Side-chain edits in an antibody Fv against a Corynebacterium phosphopantetheine-binding protein

The target is a phosphopantetheine-binding protein from Corynebacterium, or possibly one domain of it.

Target sequence: MTAQRDRVAEFVCEILYIDDEDLIDGDDTDLREFGLDSVRFMMLLDALELTGEEGVVQRIFAVPTIRTLVEETCRR

Starting Fv: VH: QVQLQQSRAELARPGASVKMSCKASGYISPYARFQWVKQRPGQALEWIGYIYPDDGSTKNNQKFKDKATLTADKSSSTAYMQLSSLTSDDSAVYYCARRSPLSDYWGQGTTLTVSS VL: DIVLTQSPAILSVTPGDSVSLSCRASQSVLLVLHWYQQRSHESPRLLITYATLRFSGIPSRFSGNGSGTDFTLNINSVETEDFGMYFCQQTFQLPITFGGGTKLEIK

The site is largely helical. One stretch of the target presents Arg7, Phe11 and the acidic Asp6, Glu10 and Glu14, and another presents the hydrophobic Val39, Met42 and Met43 beside Asp46. Its loops contribute Tyr17, Glu49, Thr51 and Gly52. Numbering is sequential along each chain. All structures and outcomes here come from computational prediction, with no assay behind them. The starting Fv is the first running best.

(1) Heavy Ser100 to His with light Phe92 to Thr gives a predicted binder on a par with the start, and is not kept. His100 preserves the hydrogen bond to target Glu14 and also reaches Glu10 and Phe11. Thr92 retains the backbone hydrogen bond to target Thr51 but loses the ring's packing against Thr51 and Gly52. Gain and loss may cancel.

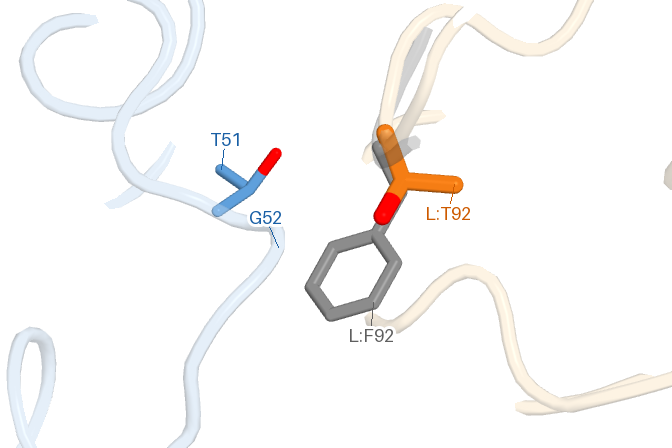
Light Phe92 to Thr beside target Thr51 and Gly52, with the old side chain gray, the new one orange and target residues blue. Only one of the repeated predictions is pictured each time, with dashes for its possible hydrogen bonds; the text counts only contacts that most of the models share.

(2) The mutant combining heavy Tyr31 to Ala, light Tyr50 to Trp and light Phe92 to Leu is a far poorer predicted binder. It cannot be placed reliably on the target, so only the old contacts are informative. Heavy Tyr31 lies across target Asp6, Arg7, Glu10 and Phe11, a span Ala cannot cover. Light Tyr50 rests on target Met42 and Met43 and hydrogen-bonds to Asp46 through a hydroxyl that Trp lacks. Either loss could matter, as could the removal of the light Phe92 ring.

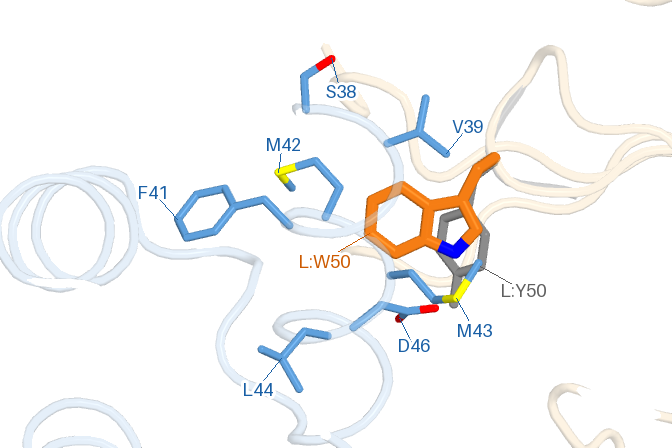
Light Tyr50 to Trp, overlaid on the earlier design's pose, near target Met42, Met43 and Asp46.

(3) Heavy Lys59 to Arg and light Tyr50 to Trp make a much poorer predicted binder, with no dependable placement. Heavy Lys59 only grazes target Glu49, and Arg keeps its charge. Suspicion therefore falls on light Trp50, whose larger ring may fit badly between the target's methionines and Asp46.

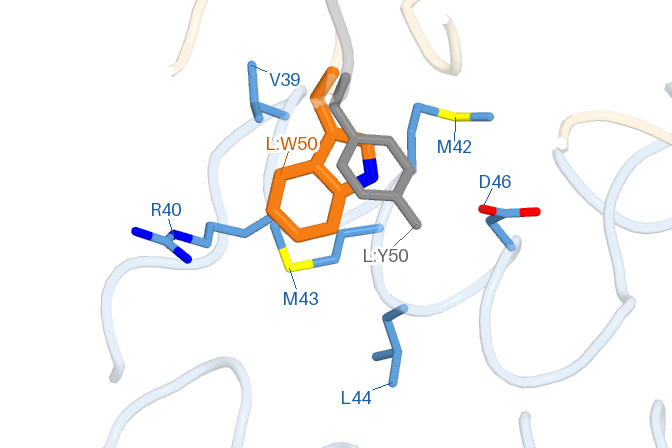
Light Tyr50 to Trp, superimposed on the earlier design's pose, with target Val39, Met42, Met43 and Asp46.

(4) With heavy Tyr31 to Asp and light Leu31 to Val, the mutant is a far poorer predicted binder. Its position on the target is unresolved. Asp would replace a broad ring with a negative charge near target Asp6 and Glu10, which plausibly repel it. Val also shortens a side chain that meets target Ser38, Val39 and Met42.

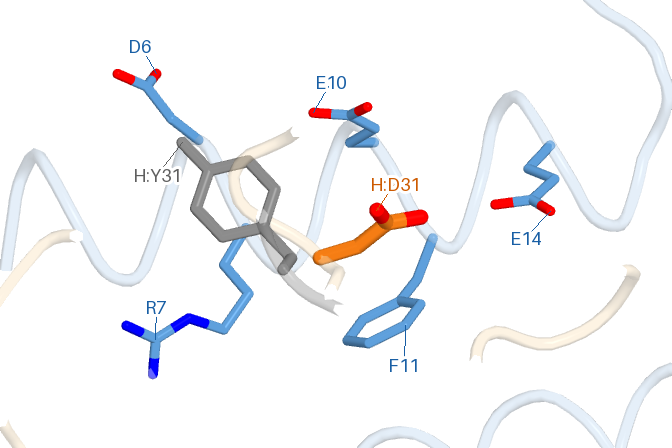
Heavy Tyr31 to Asp among target Asp6, Arg7, Glu10 and Phe11.

(5) Heavy Ser100 to Ala, light Tyr50 to Leu and light Thr91 to Met together yield a far poorer predicted binder. No trustworthy complex emerges. Each edit removes a hydroxyl that bonds to a target carboxylate: Glu14 for heavy Ser100, and Asp46 for both light residues. Leaving these acids without partners is a likely cost.

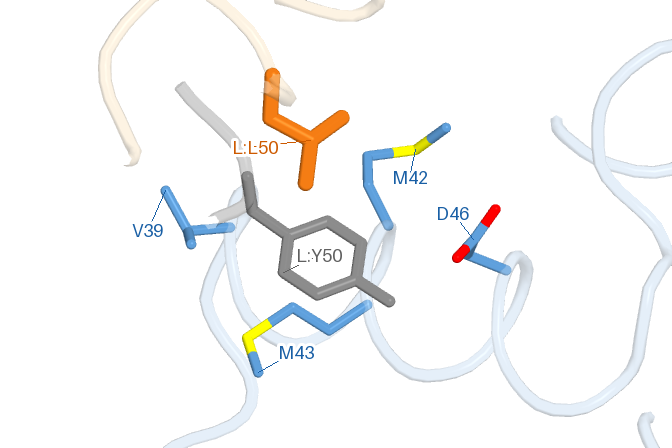
Light Tyr50 to Leu next to target Val39, Met42, Met43 and Asp46.

(6) Heavy Ser29 to Asn with light His34 to Asn is neither a better nor a poorer predicted binder, and the start remains the running best. Asn29 trades a hydrogen bond to target Glu10 for one to Glu14 and touches Phe11, so one acidic partner seems to substitute for another. Light position 34 gives up only a marginal contact with target Asp46.

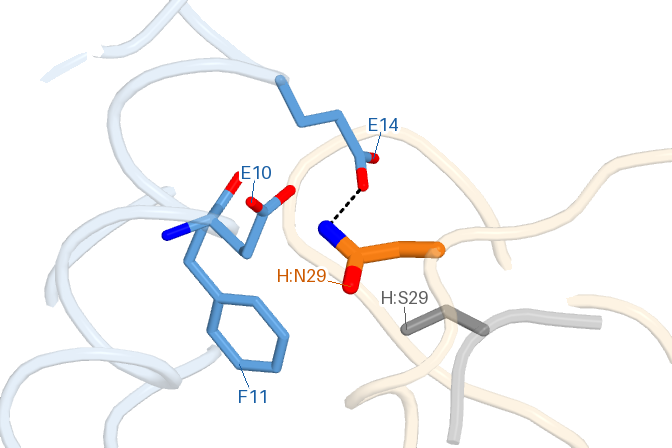
Heavy Ser29 to Asn with target Glu10, Phe11 and Glu14.

(7) Changing heavy Leu102 to Asp and light Phe92 to Trp produces a comparable predicted binder, which is not carried forward. Leu102 nestles against target Glu14, Tyr17 and Met43, with a backbone hydrogen bond to Glu14. Asp loses these and puts like charges together. Trp92, meanwhile, keeps the contacts with target Thr51 and Gly52, adds a backbone bond to Gly52 and extends to Glu53, Glu54 and Val57. That wider coverage may offset the acid.

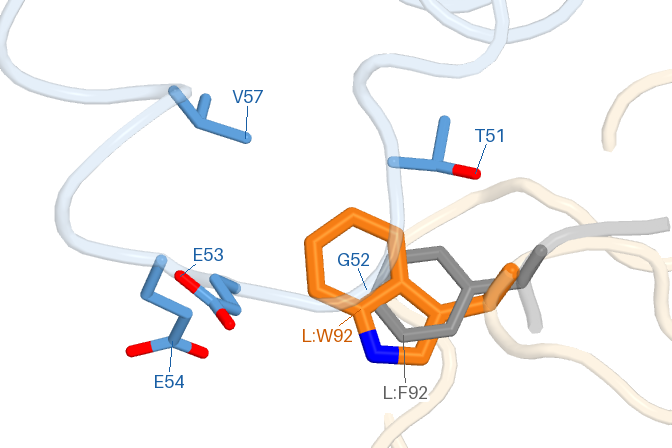
Light Phe92 to Trp along target Thr51, Gly52, Glu53, Glu54 and Val57.

(8) Heavy Ser57 to Asp plus light Val29 to Ile is a better predicted binder and becomes the running best. Neither original residue engages the target consistently, nor does Ile29, and Asp57 merely brushes target Arg7. A negative charge may suit that neighborhood, but the contacts do not explain the gain. Heavy Arg33 even loses its salt bridge to target Glu49.

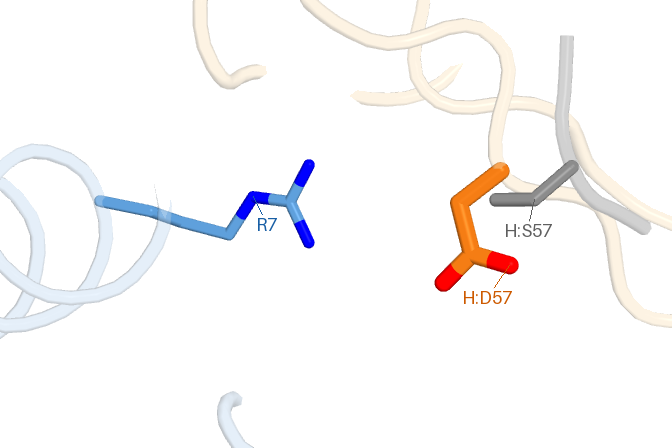
Heavy Ser57 to Asp near target Arg7.

(9) Three heavy edits, Tyr52 to Phe, Asp55 to Leu and Leu102 to Met, give a poorer predicted binder. Phe52 still touches target Glu49 but cannot hydrogen-bond to it, and no longer lies against Arg7. Leu55 forfeits a salt bridge to target Arg7, and the bridge from heavy Asp54 goes too. Since Met102 reproduces the leucine's contacts, the lost polar bonds are the likelier cause.

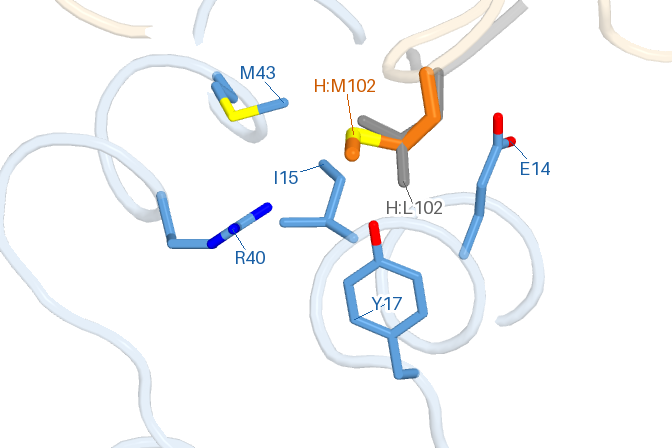
Heavy Leu102 to Met beside target Glu14, Tyr17 and Met43.

(10) Pairing heavy Tyr31 to Ile with light Tyr50 to Arg results in a much poorer predicted binder. The modelled placement is too uncertain to read. Ile is hydrophobic but lacks the flat ring that spans target Asp6, Arg7, Glu10 and Phe11. Arg could pair with target Asp46, yet may be a poor substitute for a ring against Met43.

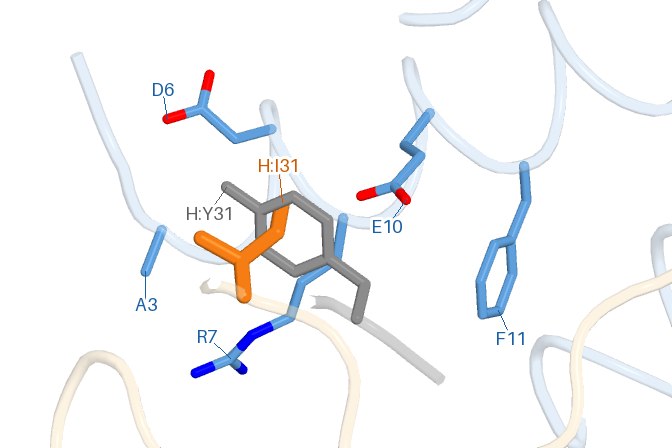
Heavy Tyr31 to Ile with target Asp6, Arg7, Glu10 and Phe11.

(11) The mutant with heavy Asp57 to Ser and heavy Leu102 to Phe is a far poorer predicted binder. It finds no convincing position on the target. Ser57 only restores the starting residue, which points tentatively to Phe102. Met and Asp at that position both allow a modelled complex, whereas a rigid ring may crowd target Glu14, Tyr17 and Met43.

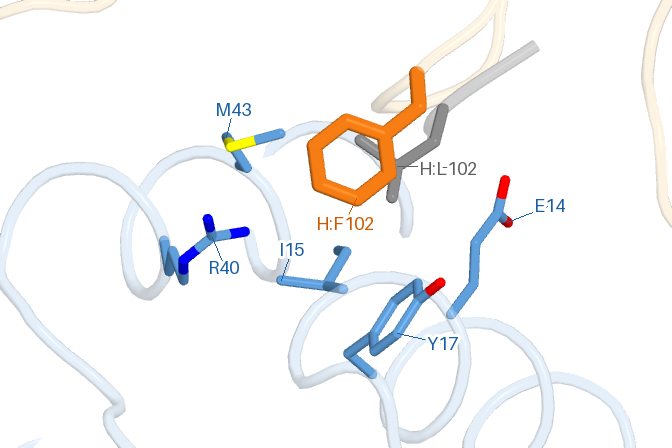
Heavy Leu102 to Phe among target Glu14, Ile15, Tyr17 and Met43.

(12) Heavy Tyr50 to Ile and heavy Asp54 to Glu leave a poorer predicted binder. Ile50 loses the hydrogen bond and most of the packing with target Glu49. Glu54 keeps the charge but not the salt bridge to target Arg7, and heavy Asp55 loses its bridge as well, suggesting that side-chain length matters here. Heavy Arg33 regains its bridge to target Glu49, apparently without compensating.

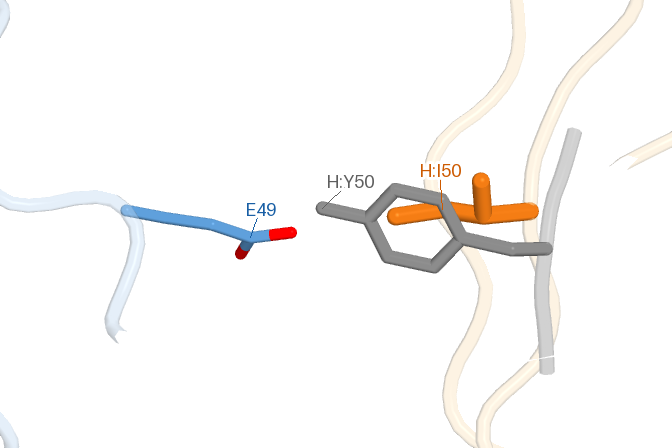
Heavy Tyr50 to Ile next to target Glu49.

(13) Heavy Arg33 to Lys with light Leu31 to Ile makes a better predicted binder, and both edits enter the running best. Lys33 drops the arginine's faint contacts with target Ala47 and Glu49. Ile31 holds target Met42 and adds Val39, which the leucine touches in the start but no longer reaches by this stage. A closer hydrophobic fit is plausible, though neither edit is tested alone.

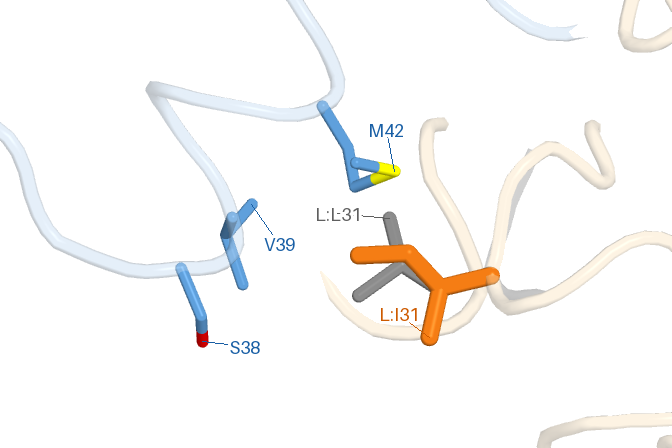
Light Leu31 to Ile against target Ser38, Val39 and Met42.

(14) Heavy Tyr50 to Gly together with light Tyr50 to Arg is a far poorer predicted binder. Gly abandons the hydrogen bond and packing with target Glu49. Light Arg50 does form a salt bridge to target Asp46 and still meets Met43, but hydrophobic contacts with target Phe11, Val39 and Met43 are lost elsewhere. New charge pairs, including heavy Lys33 with target Glu49, seem unable to replace the two rings.

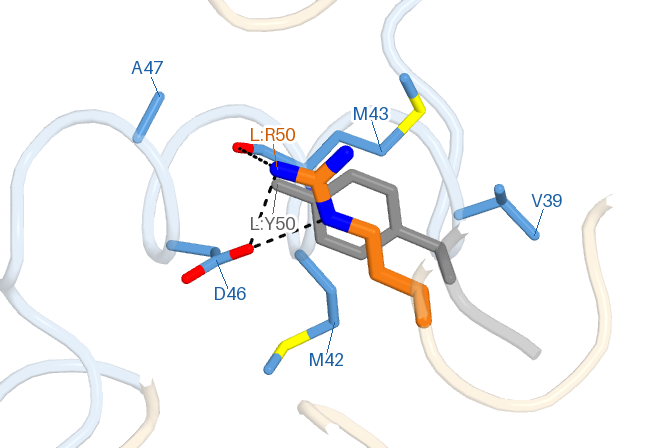
Light Tyr50 to Arg near target Met42, Met43 and Asp46.

(15) Heavy Arg99 to Lys, heavy Ser100 to Thr and light Leu30 to Val give a better predicted binder, and all are kept. Thr100 maintains the hydrogen bond to target Glu14, Val30 stays against target Met42, and position 99 remains without a stable target contact. Heavy Lys59 now leans on target Glu49, while heavy Tyr52 loses its hydrogen bond there. These small shifts do not clearly account for the improvement.

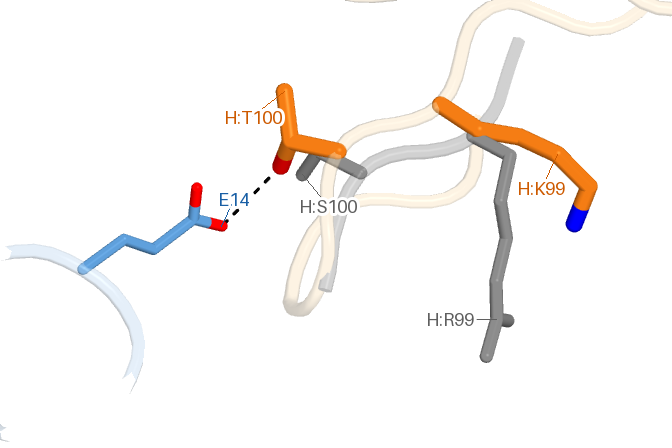
Heavy Ser100 to Thr and heavy Arg99 to Lys, with target Glu14.

Mutant 15 is the best overall, a far better predicted binder than the start, with a confidently modelled interface. It carries heavy Lys33, Asp57, Lys99 and Thr100, and light Ile29, Val30 and Ile31.

Final Fv: VH: QVQLQQSRAELARPGASVKMSCKASGYISPYAKFQWVKQRPGQALEWIGYIYPDDGDTKNNQKFKDKATLTADKSSSTAYMQLSSLTSDDSAVYYCARKTPLSDYWGQGTTLTVSS VL: DIVLTQSPAILSVTPGDSVSLSCRASQSIVIVLHWYQQRSHESPRLLITYATLRFSGIPSRFSGNGSGTDFTLNINSVETEDFGMYFCQQTFQLPITFGGGTKLEIK

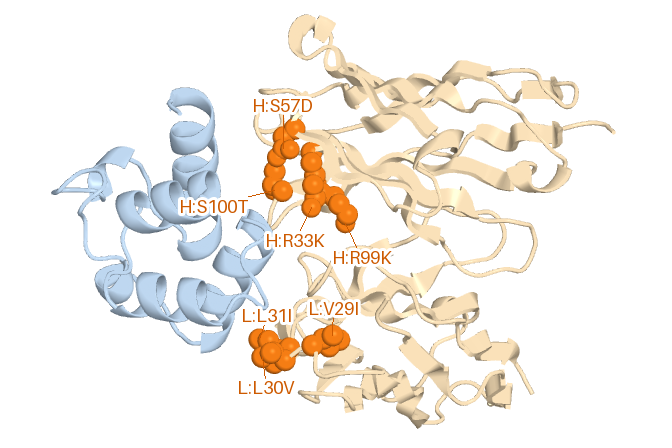
The final complex, with the target pale blue, the binder pale orange and side chains that differ from the start as orange spheres.

The predictions favor tyrosine at heavy 31, across the target's Arg7 and Phe11 surface, and at light 50, between target Met43 and Asp46. Every mutant replacing either is a far poorer predicted binder, although each also carries other edits. The target's acids appear to want hydrogen-bond donors: heavy Tyr50 for Glu49, light Thr91 alongside Tyr50 for Asp46, heavy Ser29 for Glu10, and Thr, Ser or His at heavy 100 for Glu14. Target Arg7 is best served by the short carboxylates of heavy Asp54 and Asp55.

For the hydrophobic surfaces, the predictions favor branched aliphatic residues at light 30 and 31 against target Val39 and Met42, heavy Pro101 against Phe11 and Ile15, and heavy Leu102 against Tyr17 and Met43. Light 92, at the target's Thr51 loop, seems more permissive. The changes to avoid, on this computed evidence, are removing those tyrosine rings, stripping donors from the target's acids, disturbing the aspartates at Arg7 and, probably, placing a bulky ring at heavy 102.